User: The target is the bacterial Peptidase M15.

Target sequence: MQLEHFSLDEFKCKHCGKVLMKEEFLSMLDKARDLADVPFVITSGYRCEKHNRNVGGTPNSSHIKGYAADIATRNSADRFKIVFGLIMAGFRRIGIGEDFVHVDNDPEKPSGVVWTYYKKKK

Starting minibinder: SHQAEYAKNHGVPPEYGYAPAEAVMELFLKAPEKGLSAEEADKLLMELLAAETDEEVEAVLNQ

Backbone model:
């Protein structure tokens, strides 16, 4: 598989070193990067079960299945461009953290939601 | 409300922000027509995620 904007190494599990990513996820992410036109700094890709537990992930995490990545965000313009690229590439499951964006295309989870990892401020 | 029910149906705790992806896409398609900067569009995205009622969602989308 050839990606324009990524090496597979960027998605390896930090614990076990494996890169068990779904090709359809990576292809869609590569398109999202092209549309966003800003660097995607991958802070998490594939996670083995042990690493997933160590970082507080749930047992059904999409990262374990190779359907997910976390992308660092540096500021509000960066976050908009990343989320815009993700949506326009076809992603429909996006989580917003304070300094990162989670994206997945996990077919076992409900599609069509953008959410935050922090409580509403209103 | 529809927003709280939507969050529940998609596995999002109701106290966290959430929006239908279709609403986010609509926001992003309208932003160029209004001449919004990336920062301004991000602010509207955050307002959309904080909306608690259908009326609040529509207000953000119609700004």
């Amino acid at each position: 598989m050839q990606l324009e904007h990524f090496s597979l190494d960027e998605f390896k599990c930090k614990h076990c070193g494996k890169v068990l990513m779904k090709e359809e996820f990576l292809s869609m992410l590569d398109k999202a990067r092209d549309l966003a036109d800003v660097p995607f700094v991958i802070t998490s890709g594939y996670r083995c079960e042990k690493h997933n537990r160590n970082v507080g992930g749930t047992p059904n995490s999409s990262h374990i299945k190779g359907y997910a990545a976390d992308i660092a965000t540096r500021n509000s313009a960066d976050r908009f461009k990343i989320v815009f690229g993700l949506i326009m590439a076809g992603f429909r499951r996006i989580g917003i953290g304070e300094d990162f964006v989670h994206v997945d295309n996990d077919p076992e989870k409900p599609s069509g939601v953008v959410w935050t990892y922090y409580k509403k401020k209103k | 409300s529809h927003q709280a029910e939507y969050a529940k149906n998609h596995g999002v705790p109701p106290e966290y922000g959430y929006a239908p992806a279709e609403a986010v896409m609509e926001l992003f398609l309208k932003a160029p027509e209004k001449g919004l900067s990336a920062e301004e569009a991000d602010k509207l995205l955050m307002e959309l995620l904080a909306a608690e009622t259908d009326e609040e969602v529509e207000a953000v989308l119609n700004q």

Reply: Structures and outcomes here are computed, not measured, so every verdict on binding is a prediction from a modeled interface.

User: What does A21G+E52S do to the binder? A21, in helix 2, rests against target R92 and G112, while loop residue E52 grazes target K120 and K122.

Reply: It is expected to reduce affinity sharply, so the start remains the running best. G21 keeps the backbone hydrogen bond to target G112 but loses the packing, and S52 hydrogen-bonds to target K120. Glycine may loosen the helix, though neither replacement is isolated.

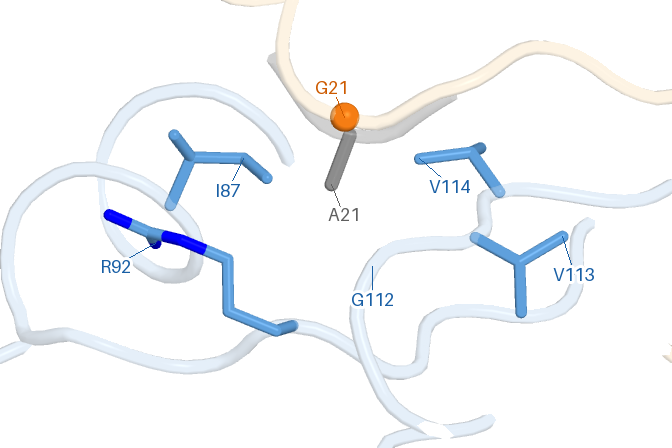
A21G near target R92 and G112, with the old side chain gray, the new one orange and target residues blue. These views use one predicted model apiece and draw its polar contacts as dashes; only those that persist from model to model count as bonds in the text.

User: And Y18F, where the binder's strand lies against target W115?

Reply: Predicted binding is essentially unchanged, and the start stays. F18 only brushes target V113, V114 and W115, so the hydroxyl seems dispensable.

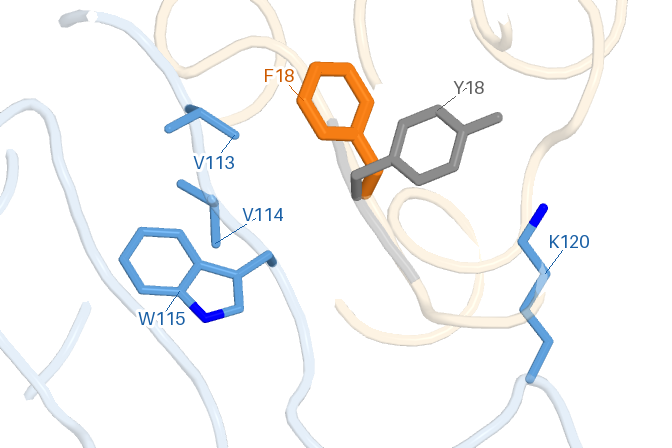
Y18F beside target V113, V114 and W115.

User: How about Y16Q+V24F? Loop residue Y16 contacts target Y118 and K119; V24, in helix 2, meets target I87 and V114.

Reply: This variant ranks lower and is dropped. Q16 shifts to target Y117, while F24 keeps valine's partners. The ring may crowd that hydrophobic patch, or glutamine may suit the loop poorly.

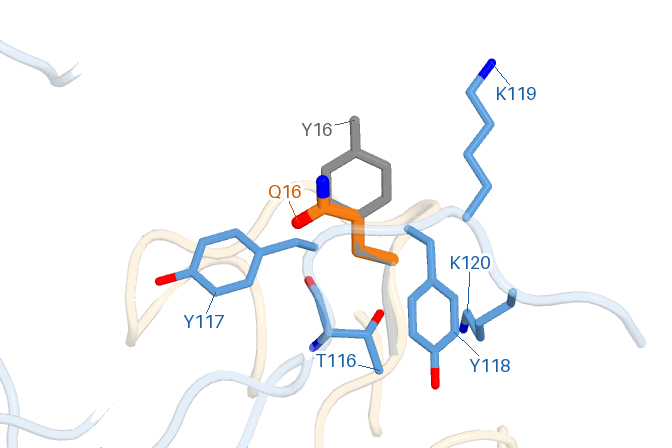
Y16Q among target Y117, Y118 and K119.

User: What about A19V+M25G? Strand residue A19 makes a backbone hydrogen bond with target V114, and M25, in helix 2, covers target I87 and M88.

Reply: The model finds it less likely to bind, so it is set aside. V19 retains the bond, but G25 hardly reaches target I87. Lost hydrophobic cover is a plausible cause, although valine could contribute.

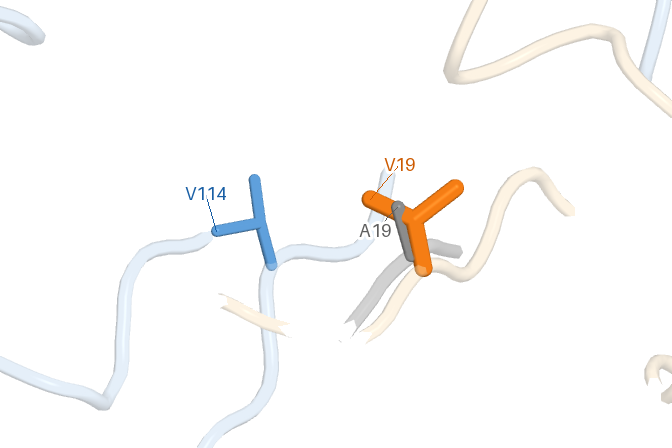
A19V next to target V114.

User: F28, in helix 2, sits against target F80, V83, F84 and I87. What happens with F28V?

Reply: It is predicted to bind better and becomes the running best. V28 contacts target F80, F84 and M88, and binder D42 replaces A38 against target F80. A smaller hydrophobic group probably lets the helices settle more comfortably on this aromatic surface.

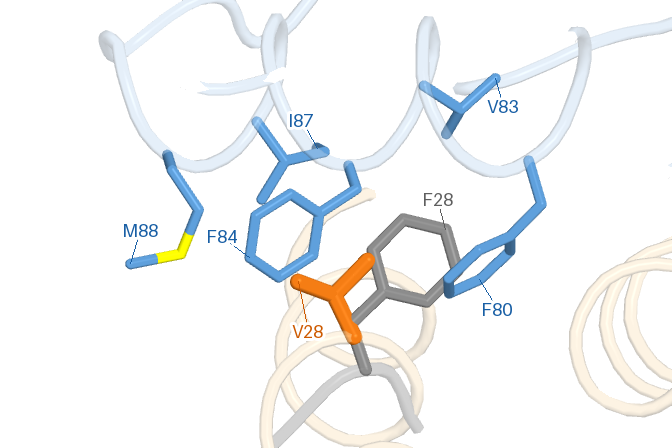
F28V facing target F80, F84 and M88.

User: What does Y18F+A50D do? Y18 now skims target V113 through W115, and A50, in helix 3, skims target K120.

Reply: It ranks about level, so neither is kept. F18 lies against target W115 and K120, while D50 stays marginal to target K120 and K121. Binder E52 loses a salt bridge to target K120, perhaps offsetting any gain.

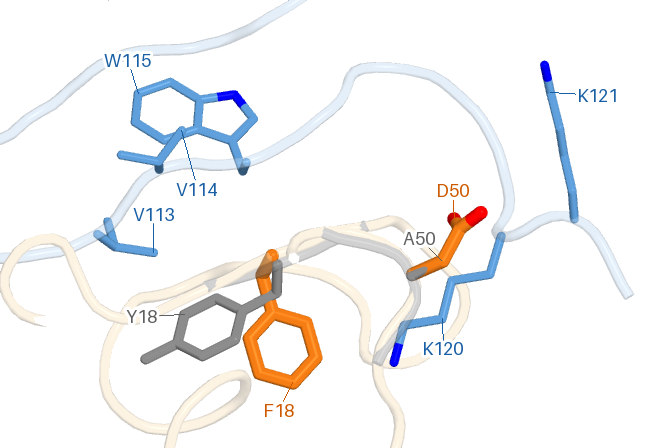
Y18F and A50D near target W115, K120 and K121.

User: And P20S+A50D? Strand residue P20 only grazes target G112, as A50 does target K120.

Reply: Expected affinity hardly moves, and the running best holds. S20 remains peripheral and D50 meets target K122. Binder E56 gains a salt bridge to that lysine as E52 loses one to target K120, possibly an even trade.

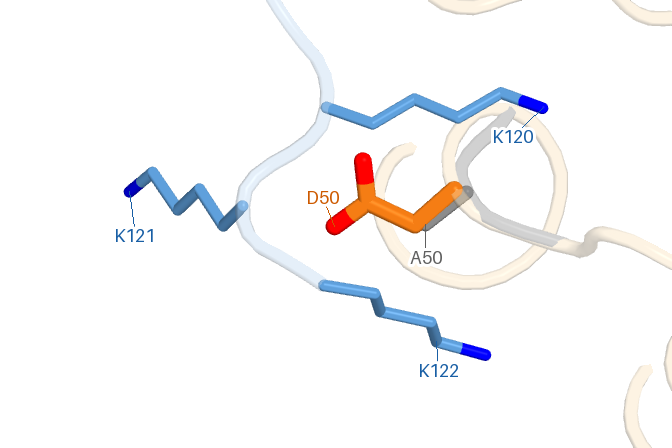
A50D near target K120, K121 and K122.

User: How does Y6F+Y18F fare? Y6, in helix 1, now just brushes target G112, and Y18 lightly contacts target V113 through W115.

Reply: The pair is expected to enhance affinity, and both are carried forward. F6 settles on target V113, and F18 on target W115 and K120. Since Y18F made no difference earlier, F6 against the nonpolar valine may matter more, but it is never tried alone.

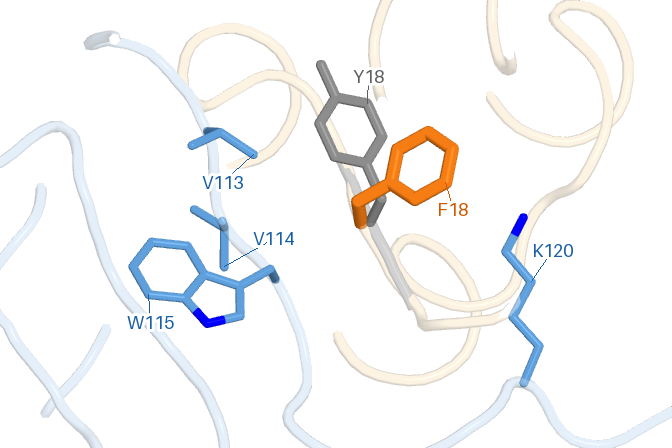
Y18F beside target W115 and K120.

User: What about A21H, at the alanine resting on target R92 and G112?

Reply: It is about as likely to bind, by the model, and is not adopted. H21 preserves those contacts and adds a hydrogen bond to target R92. There seems to be room here, though an exposed hydrogen bond may gain little over water.

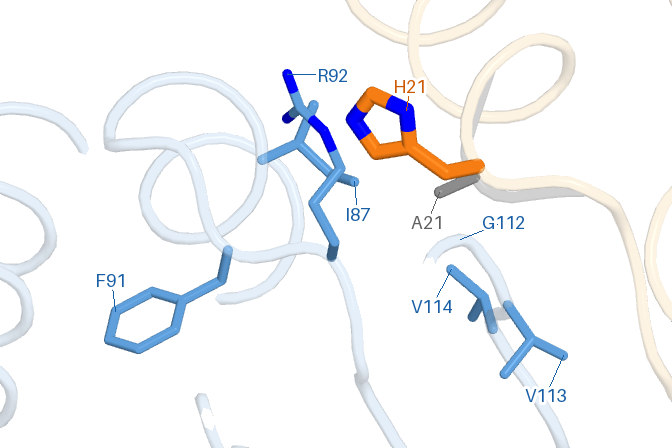
A21H beside target R92 and G112.

User: And F6I+A38F? F6 leans on target V113; A38, in helix 3, touches target A77 and K81.

Reply: This one is predicted to bind worse and is discarded. I6 has no stable target contact. F38 additionally reaches target F80, which binder D42 leaves. Either lost reach at position 6 or crowding at 38 could explain it.

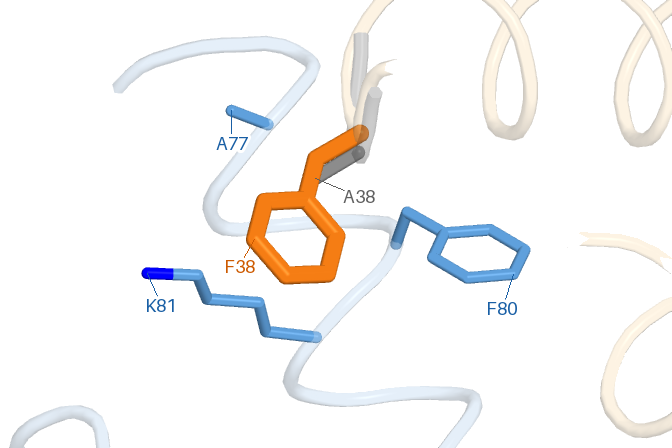
A38F against target A77, F80 and K81.

User: What does A19G do, given A19's backbone bond with target V114?

Reply: It ranks far lower, so alanine stays. The bond survives, and binder F18 loses target K120, but the contacts hardly explain so large a drop. Glycine's flexibility may make the strand costlier to hold in place.

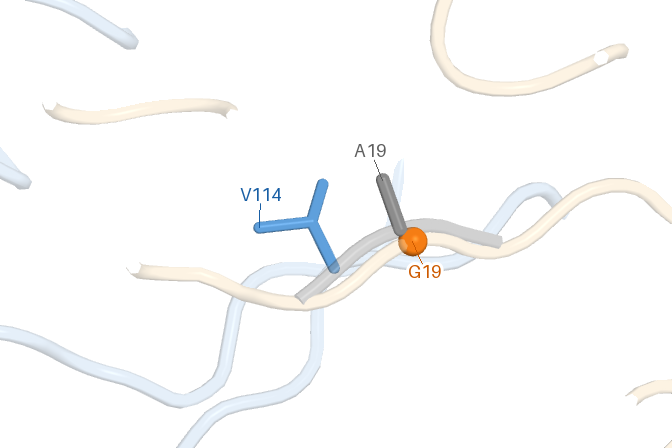
A19G next to target V114.

User: How about Y16V+P20S? Y16 spans target Y117, Y118 and K119, while P20 skims target G112.

Reply: By the model it is more likely to bind, making it the running best. V16 contacts only target Y118 and S20 stays peripheral, while binder P14's backbone gains a hydrogen bond to target K120. Valine may favor an extended loop shape. P20S was in a neutral pair earlier, which points toward Y16V without proving it.

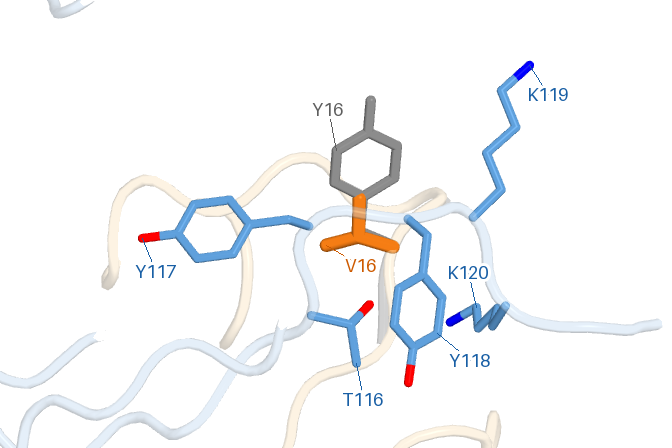
Y16V near target Y118 and K120.

User: E52 now lies against target K120. What about E52Q?

Reply: The ranking is much the same, so glutamate remains. Q52 only grazes target K120 and K122, suggesting this charge matters little.

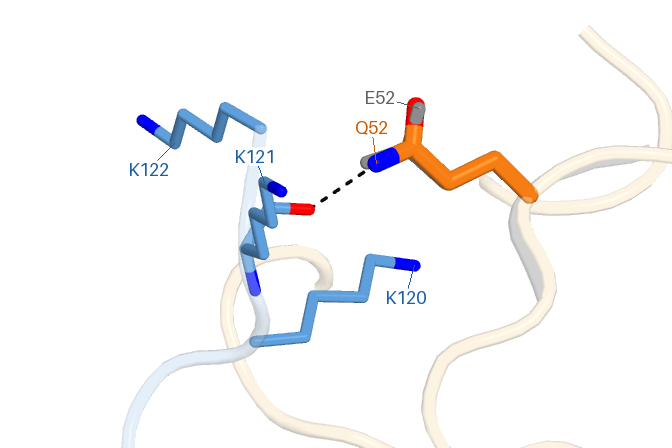
E52Q near target K120 and K122.

User: And G17I+M25W? The backbone of loop residue G17 hydrogen-bonds with target T116, and M25 touches target I87.

Reply: It is predicted to bind much worse and is dropped. The binder shifts position, I17 loses the bonds to target T116, and helix 1 lets go of target S111 and V113. W25 spreads across target I87, R92, G112 and V114. Either bulkier residue could be displacing the binder.

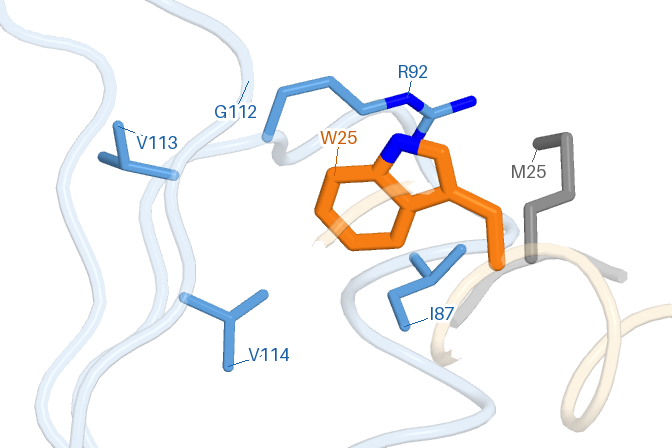
M25W among target I87, R92, G112 and V114.

User: What happens with G17Y+A41V? G17 bonds with target T116, and A41, in helix 3, meets target F80.

Reply: A large loss of affinity is expected, leaving the running best in place. Y17 keeps the bonds and adds packing with target T116, Y118 and K120. V41 still meets target F80, but binder L27 no longer does. The loop may need a shape that glycine adopts easily, or V41 may crowd the helices.

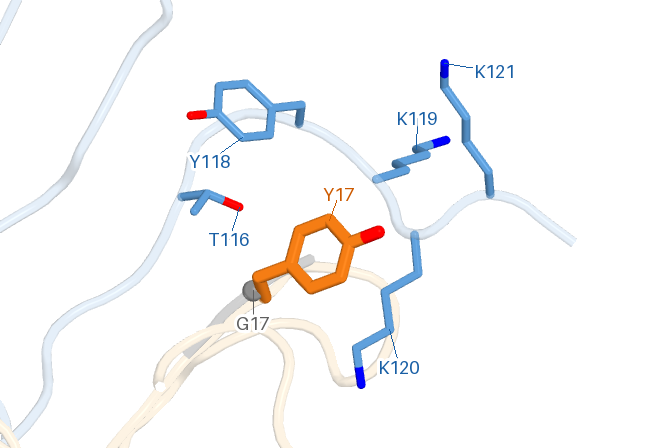
G17Y beside target T116, Y118 and K120.

User: And F18L+L29Y? F18 rests on target W115, and L29, in helix 2, on target M88.

Reply: It ranks lower and is not kept. L18 contacts target V113 and W115, and Y29 still meets target M88. The contacts offer no clear explanation, though an aromatic ring may suit the tryptophan better.

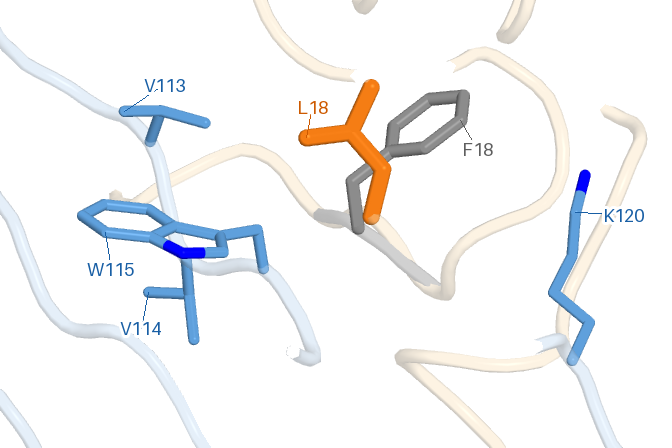
F18L against target V113 and W115.

User: Which design is best overall?

Reply: The one carrying Y6F+Y16V+Y18F+P20S+F28V. It is predicted to bind far better than the start, with a confidently modeled interface.

Final sequence: SHQAEFAKNHGVPPEVGFASAEAVMELVLKAPEKGLSAEEADKLLMELLAAETDEEVEAVLNQ

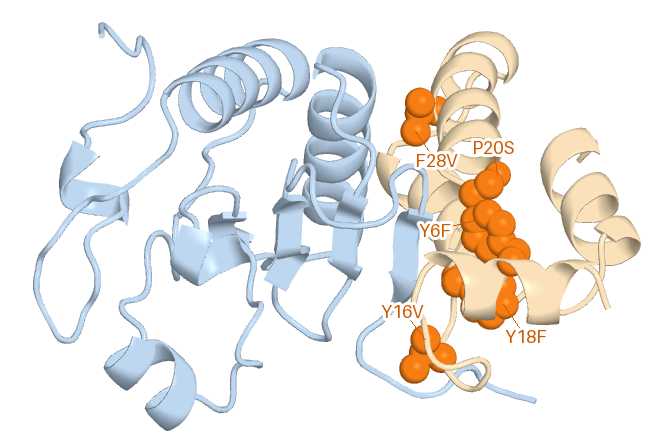
The final complex, with the target pale blue, the binder pale orange and side chains changed from the start as orange spheres.

User: What does this target want from a binder?

Reply: The predictions favor backbone pairing along target G112, V114 and T116, supplied by binder A21, A19 and G17. Around it they favor phenylalanine at binder position 6 against target V113, an aromatic at 18 against target W115, and probably valine at 16 by target Y118.

On the target's helix, they favor modest hydrophobic side chains: binder V24 and M25 on target I87, V28 and A41 on target F80, and L29 on target M88. Binder D42 adds a salt bridge to target R79, though it is never varied. Changing charge at binder positions 50 and 52, near the target's terminal lysines, shows no benefit.

The clearest thing to avoid is glycine at binder position 19. Glycine at 21 or 25, and added bulk at 17, 24, 25, 29, 38 or 41, also look unfavorable, though that evidence comes only from paired replacements.